A binder for this site on the hydroxyphenylacetyl-CoA thioesterase PaaI from Methanosarcinales has to cover a stretch of β-sheet where greasy side chains lie right beside charged and polar ones. Burying the first kind is favourable, but taking water from the second is costly unless the binder supplies new partners. The structures and binding outcomes here are all computed predictions, not measurements.

Target: MHSLGSPYADLLGMRLIEKREGYAKVEMRVEEEHLNSHGFAHGGLIFSLADSAFAMCCNYGGRQAVAIEVSVQYMAPAVAGDVLTAEAHEVKRTRRLSFCRVEVRKGERLIAAFQSTSFIKE

Starting binder, a helical design of 91 residues: SEEEEFREILSEAFSTSMQDEDLETAVMALNTLSNLDLDFDSELLDKVIAQFKAEKDEDLKFYIAESFAGTLGDKGKEFAEVIAEFLKENQ

Co-folded model of the target and the binder:
Amino acid sequence: MHSLGSPYADLLGMRLIEKREGYAKVEMRVEEEHLNSHGFAHGGLIFSLADSAFAMCCNYGGRQAVAIEVSVQYMAPAVAGDVLTAEAHEVKRTRRLSFCRVEVRKGERLIAAFQSTSFIKE
Amino acid sequence: SEEEEFREILSEAFSTSMQDEDLETAVMALNTLSNLDLDFDSELLDKVIAQFKAEKDEDLKFYIAESFAGTLGDKGKEFAEVIAEFLKENQ
């Protein structure tokens, strides 16, 4: 079981499945403590999972990038007991920018799409 | 200024990605410029629209449309309308 090296990620039960240049995969189980008042995984929980996968991808190898714009689209709900994966890909890296996308899934079902544009610190 | 630096860097990424026919990156750069209310060359917007319409990878077109139709700001409005129409016609 692989920690992301973040107390916040550990609190939420995230596990790093894979990390390599331009890619990261993170997994977590939705627990009762993660639900909104309607019994679905909180949008903030879904966002936190996507953001954590993005960070592992974007900062790979000790690079320091700061997100300047992030967007998320919520496609389907998740419930307690669901195992979610977030797969982050660096779509493009220039000298000063990193463009990443993250897809959060339950099996093959897309739960959320997330995009980040980051400024690369020299 | 930091705002001017972001505009220059994002505009270069937008322009370069269009030259390279890298539609996904171009749309991400456009989205960022639009949501930060930063100016860009309007000719590039026309080119992005044309490239989206010509794009053969249907999975990529659906990803772009579903991701950005509702998030593009005022400066990206013309493209947002094109991708929203694409979704309507292909549901």
């Amino acid at each position: 079981m692989h920690s992301l090296g973040s107390p916040y990620a550990d609190l939420l039960g995230m596990r790093l499945i894979e990390k390599r240049e331009g890619y990261a995969k993170v997994e977590m189980r939705v627990e009762e403590e993660h639900l909104n008042s309607h019994g679905f995984a909180h949008g903030g929980l879904i966002f936190s999972l996507a953001d954590s996968a993005f960070a592992m991808c974007c900062n790979y190898g000790g690079r320091q990038a700061v997100a300047i714009e992030v967007s998320v689209q919520y496609m389907a709900p998740a419930v307690a007991g669901d195992v979610l994966t977030a797969e982050a890909h660096e779509v493009k890296r220039t000298r000063r920018l990193s463009f990443c996308r993250v897809e959060v899934r339950k099996g093959e079902r897309l739960i959320a799409a997330f995009q980040s544009t980051s400024f690369i610190k020299e | 200024s930091e705002e001017e630096e972001f505009r220059e860097i994002l505009s270069e990424a937008f322009s370069t990605s269009m030259q390279d026919e890298d539609l996904e990156t171009a749309v991400m750069a456009l989205n960022t410029l639009s949501n930060l209310d930063l100016d860009f060359d309007s000719e590039l917007l026309d080119k992005v629209i044309a490239q989206f319409k010509a794009e053969k990878d249907e999975d990529l077109k659906f990803y772009i449309a579903e991701s950005f139709a509702g998030t593009l700001g005022d400066k990206g409005k013309e493209f947002a309308e094109v991708i929203a129409e694409f979704l309507k016609e292909n549901q």

Binder helix 1 lies across the target's I68, L97, F99 and F119. Helix 2 runs from the target's V91 and K92 to E69 and T117, and helix 4 meets its Q73, R101 and Q115. Each candidate is made from the incumbent, the best design so far, and compared with it. Mutations always refer to the binder.

## Candidate 1: position 5

E5→N, in helix 1, is a probable large impairment. The glutamate forms a salt bridge with R96 in a target loop, and with the shorter, neutral asparagine the model cannot place the binder reliably. Losing the charge pair may contribute, though without a trustworthy complex the cause stays uncertain. The starting design remains the incumbent.

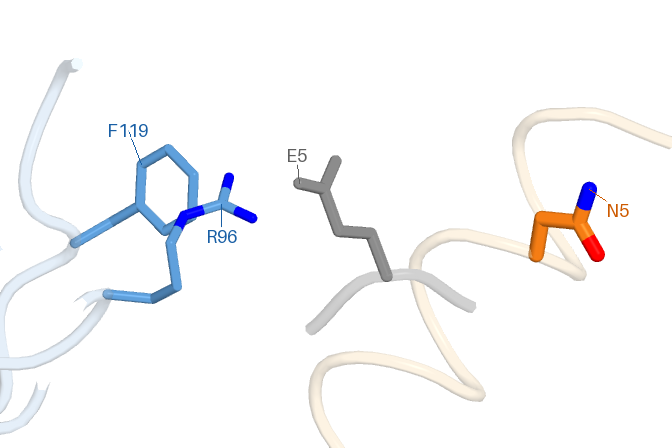
E5→N laid onto the earlier pose near target R96 and F119, with the old side chain gray, the new one orange and target residues blue. Throughout, dashed lines are the polar contacts of just the one model drawn; only those that persist from model to model count as bonds in the text.

## Candidate 2: positions 42 and 46

S42→K + D46→P, both in helix 3, seems to help predicted binding. Neither position touches the target consistently, before or after. Elsewhere, binder L10 gains contact with the target's I68, and binder T71 with its Q73. An indirect effect on how the helices sit is plausible, but the contacts do not establish it or separate the mutations. Both are carried forward.

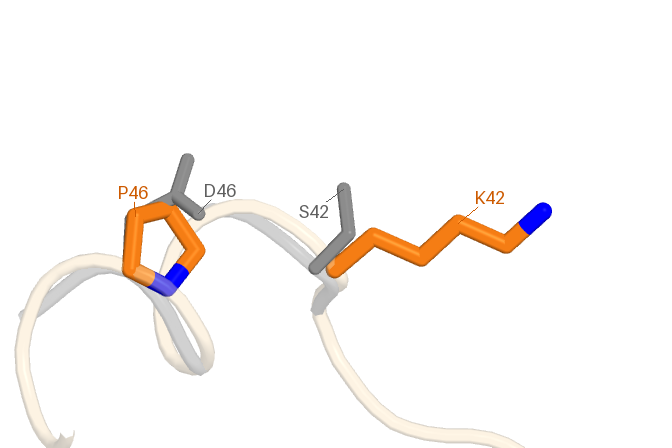
S42→K + D46→P, with no target residue near enough to draw.

## Candidate 3: positions 31 and 63

For N31→Y + Y63→S, modelled binding is far weaker than the incumbent's. N31 in helix 2 hydrogen-bonds to the target's E69, while Y63 in helix 4 leans on its R101 and hydrogen-bonds to Q115. The variant has no dependable docked structure. Tyrosine may crowd the first site, or serine may leave a gap at the second, and the pair is dropped without our knowing which.

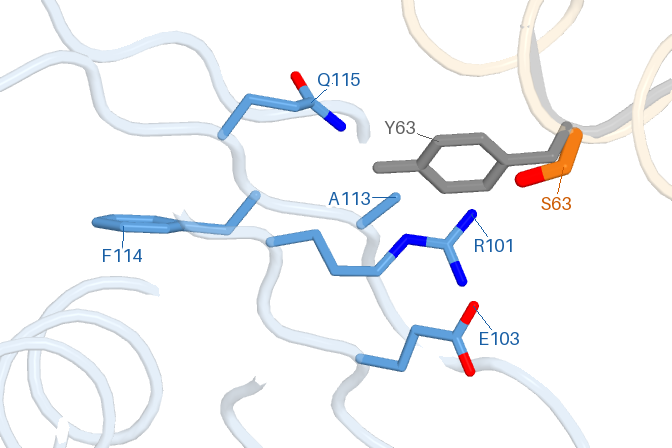
Y63→S laid onto the earlier pose, with target R101, E103 and Q115 among its neighbours.

## Candidate 4: position 24

The model reports impaired binding for E24→T in helix 2. Glutamate both rests against the target's V91 and pairs with its R101. Threonine keeps only the V91 contact, and the contacts recently gained by binder L10 and T71 disappear. In this background the lost salt bridge is a reasonable suspect, as is threonine's β-branching, which suits helices poorly. E24 stays.

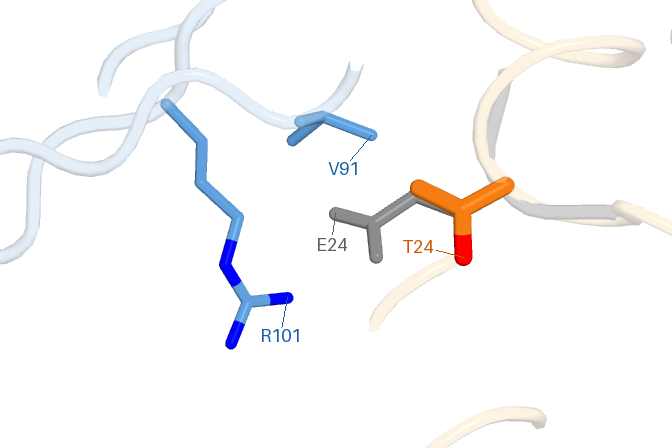
E24→T beside target V91 and R101.

## Candidate 5: position 63

Y63→R is a probable improvement. The arginine still lies against the target's R101, but gives up tyrosine's hydrogen bond to Q115 and brings two positive charges together. Binder S67, meanwhile, settles against Q115. Arginines can stack, and the target's nearby E103 might offset the repulsion, but the contacts do not really explain the gain. R63 joins the incumbent.

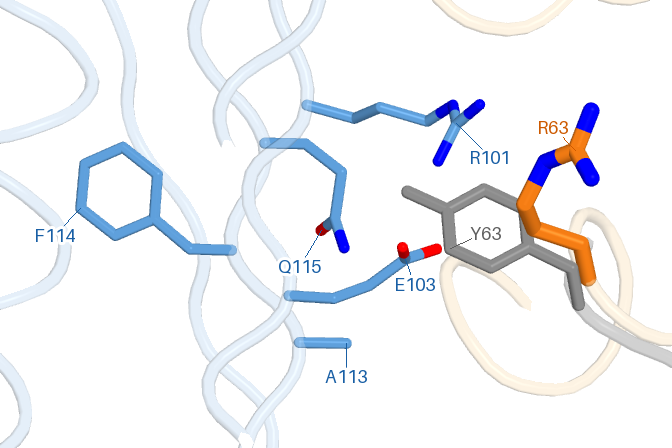
Y63→R near target R101, E103 and Q115.

## Candidate 6: position 32

T32→H, in helix 2, seems to hurt predicted binding severely. The incumbent's threonine nestles against the target's E69 and T117 and hydrogen-bonds to both. With histidine, the model finds no convincing arrangement of the complex. The ring is probably too large to put its polar atoms where the hydroxyl sits, and the mutation is discarded.

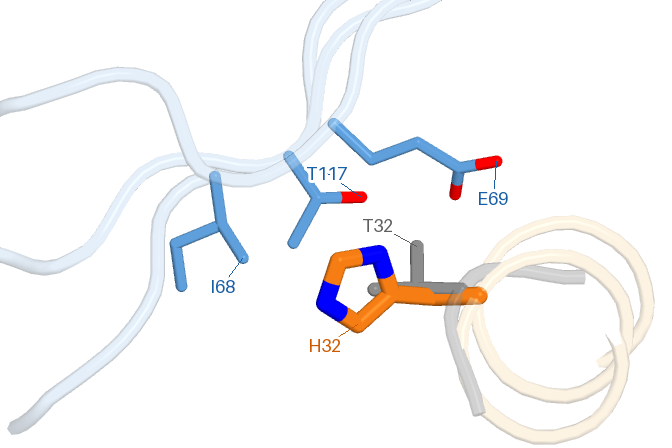
T32→H among target I68, E69 and T117.

## Candidate 7: position 32

With T32→K, computed binding is much weaker than the incumbent's. Lysine could in principle pair with the target's E69, yet no reliable binding mode emerges. Its charge sits at the end of a long chain, which presumably cannot reproduce threonine's short-range fit against E69 and T117. T32 is retained.

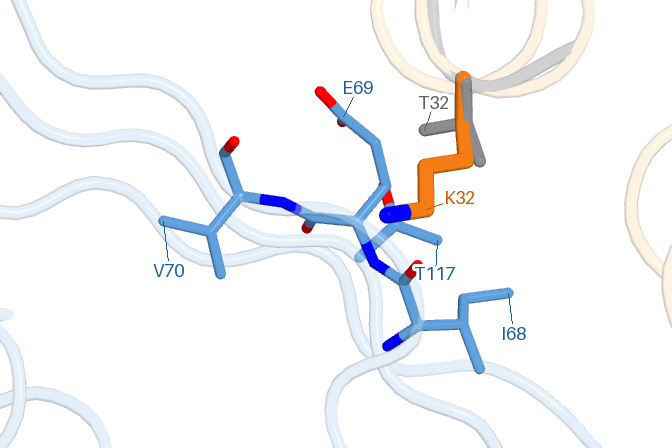
T32→K laid onto the earlier pose near target I68, E69, V70 and T117.

## Candidate 8: position 32

The prediction for T32→V is strongly impaired binding. Valine has almost the shape of threonine, with a methyl in place of the hydroxyl, so this is a clean chemical comparison. It still touches the target's E69 and T117 but cannot hydrogen-bond to them. Binder N35 also loses its packing against E69, and S67 against Q115. Taken with histidine and lysine, this suggests that the site needs both small size and a well-placed hydroxyl. Threonine stays.

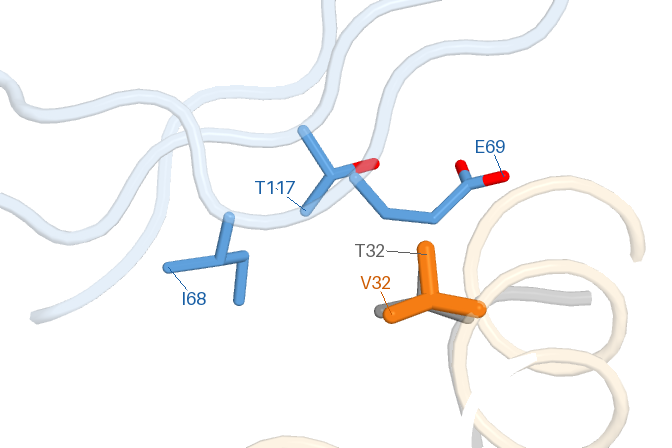
T32→V beside target I68, E69 and T117.

## Candidate 9: position 14

F14→L, in helix 1, is a probable gain. The phenylalanine makes no consistent contact with the target, whereas leucine fits against its L97 and F99. Along the same helix, binder L10 reaches F119, A13 reaches L97 and S17 reaches F99. In exchange, binder F6 leaves I68, I9 leaves R96, and the E5 salt bridge to R96 breaks.

My reading is that the smaller side chain lets the helix reseat on the hydrophobic patch. The salt bridge is apparently dispensable in this arrangement, whatever happened with E5→N. L14 is carried forward.

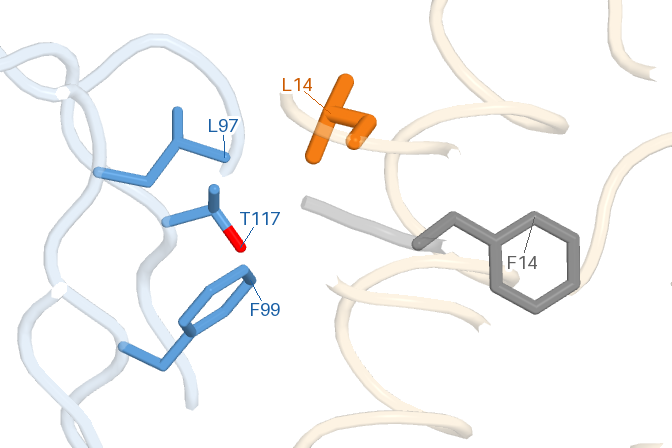
F14→L near target L97, F99 and T117, with the old binder laid onto the new pose.

## Candidate 10: positions 17 and 20

S17→G + D20→Q looks very damaging to modelled binding. S17 in helix 1 touches the target's F99, and glycine does not. D20, in the following loop, forms a salt bridge with the target's K92, which glutamine only grazes. Helix 1 also regains its old R96 contacts while L10 loses I68 and F119. Lost packing, lost charge and glycine's flexibility could each contribute, and neither mutation is kept.

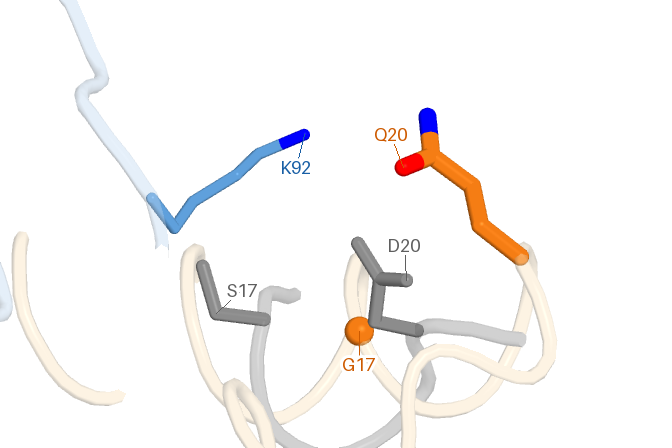
S17→G + D20→Q near target K92, with the old binder laid onto the new pose.

## Candidate 11: position 36

For L36→V in helix 2, predicted binding falls below the incumbent's. Both side chains only brush the target's I68, so direct contact says little. However, binder N35 next door loses its hydrogen bond and packing with E69, and L10 loses F119. Leucine may support the local helical structure better than the shorter, β-branched valine. L36 remains.

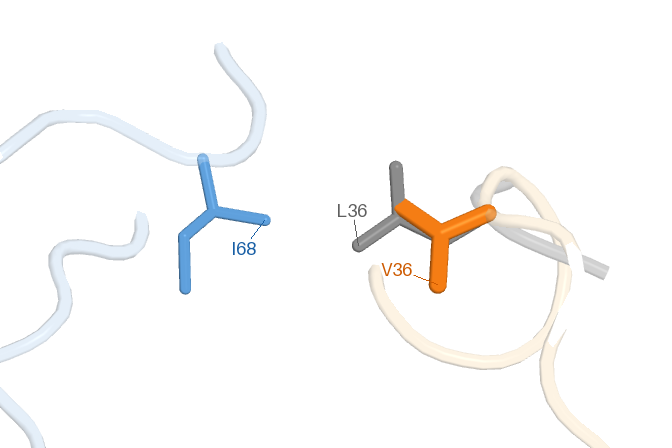
L36→V near target I68.

## Candidate 12: position 24

The model gives essentially unaltered binding for E24→D. Unlike threonine, aspartate preserves the salt bridge to the target's R101 along with the V91 contact. Binder S67 gains a hydrogen bond to R101 and packing against Q115, while N35 loses its packing against E69. Either length of acid appears to serve, and the incumbent keeps E24.

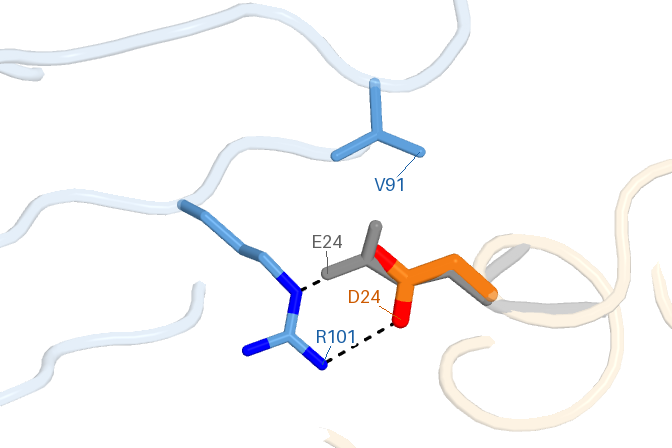
E24→D beside target V91 and R101.

## Candidate 13: positions 6 and 9

F6→Y + I9→L is a probable wash. Both helix 1 positions lie against the target's F119 before and after. The pair keeps an aromatic ring at one position and an aliphatic chain at the other, which seems sufficient at this end of the patch. The incumbent is unchanged.

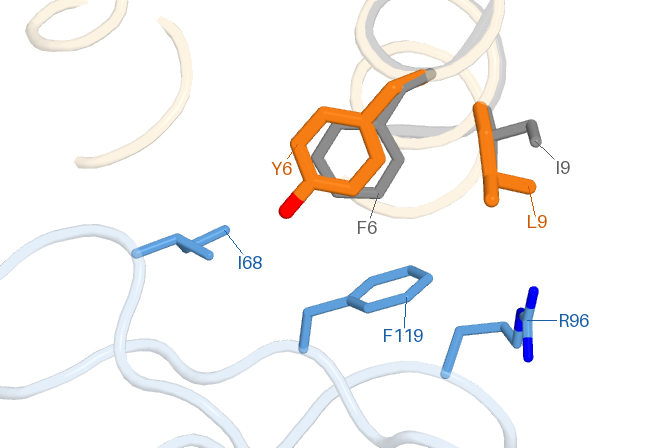
F6→Y + I9→L near target I68, R96 and F119.

## Candidate 14: position 14

L14→D appears to weaken predicted binding sharply. Leucine's contacts with the target's L97 and F99 vanish, and aspartate makes no lasting ones. Helix 1 rearranges: binder F6 and L10 lose F119, and L10 loses I68. New contacts from binder E5 to F119, E8 to R96 and I9 to I68 do not compensate. A carboxylate is costly to bury against hydrocarbon, and since phenylalanine also fares worse than leucine, both greasiness and shape seem to matter. L14 stays.

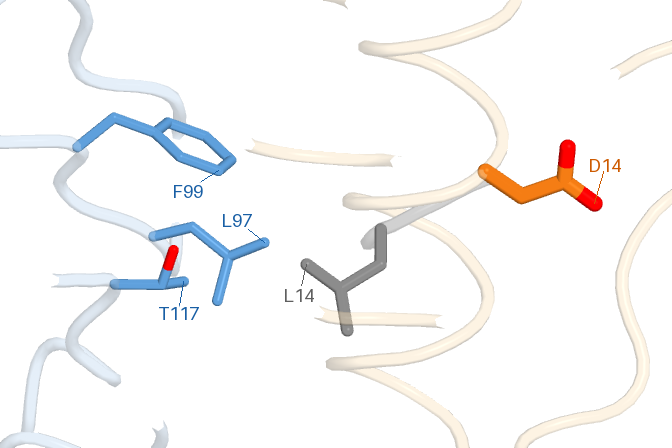
L14→D facing target L97, F99 and T117.

## Candidate 15: position 25

With T25→Y in helix 2, modelled binding is far below the incumbent's. Tyrosine touches the same target residues as threonine, K92 and F99. The difference shows in helix 1, where binder E5 and I9 return to R96, L10 loses I68 and F119, and A13 loses L97. This resembles the shift with S17→G + D20→Q, and suggests that the bulky ring displaces the neighbouring helix. T25 is kept.

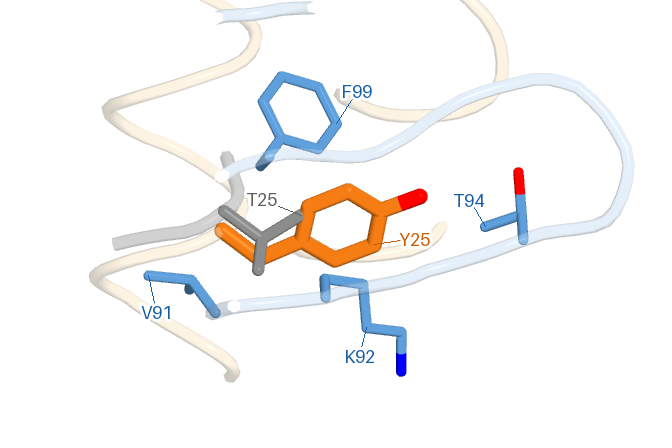
T25→Y among target V91, K92, T94 and F99.

## Candidate 16: positions 24 and 63

The computed result for E24→L + R63→Q is about the same binding as the incumbent's. Leucine keeps the contact with the target's V91 but forfeits the salt bridge to R101. Glutamine stays against R101 without the like charge. Binder S67 gains hydrogen bonds to Q73 and R101, while M28 loses V91 and N35 loses its hydrogen bond to E69.

Removing an attraction and a repulsion together may roughly cancel, though the pair cannot prove that. It does suggest that the salt bridge lost in E24→T is not needed in every setting. The incumbent stands.

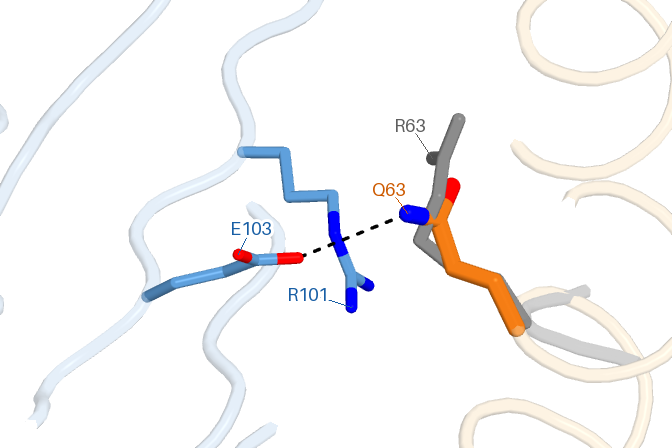
R63→Q near target R101 and E103.

## The resulting design

The best design carries F14→L + S42→K + D46→P + Y63→R. It has a confidently modelled interface and is predicted to bind far better than the start.

Final binder: SEEEEFREILSEALSTSMQDEDLETAVMALNTLSNLDLDFDKELLPKVIAQFKAEKDEDLKFRIAESFAGTLGDKGKEFAEVIAEFLKENQ

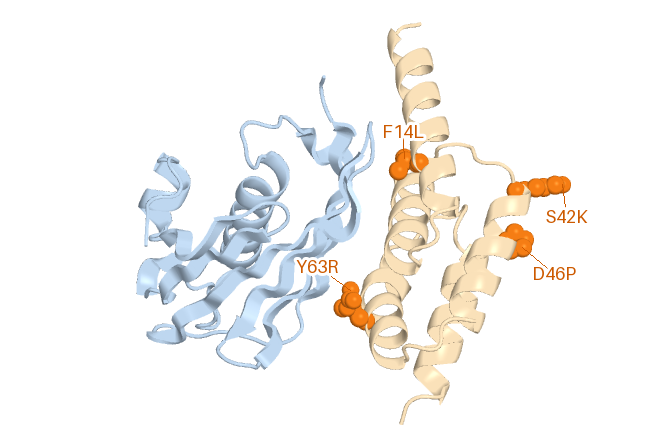
The final complex, with the target pale blue, the binder pale orange and side chains that differ from the start as orange spheres.

## What the target wants

The predictions favour continuous hydrophobic cover over the target's I68, L97, F99 and F119, supplied by binder positions 6, 9, 10, 13 and 14, with M28 and A29 also against F99. Leucine does best of the residues tried at 14, while 6 and 9 tolerate a conservative pair of swaps. Beside the target's E69 and T117, the preference is for threonine at 32, flanked by hydrogen-bonding asparagines at 31 and 35.

Around the target's R101, the models accept either acid at 24 with arginine at 63, or the neutral pairing of L24 and Q63, while binder S67 and F68 engage Q115. They also favour keeping S17 and D20 together, facing the target's F99 and K92, and keeping K42 with P46 away from the interface.

The changes to avoid, on these predictions, are an acid at 14, a bulky ring at 25, valine at 36, and either added length or a lost hydroxyl at 32. Threonine at 24 and asparagine at 5 also fare poorly in the backgrounds tried, and extra salt bridges to the target's R96 appear a poor trade for a well-seated helix 1.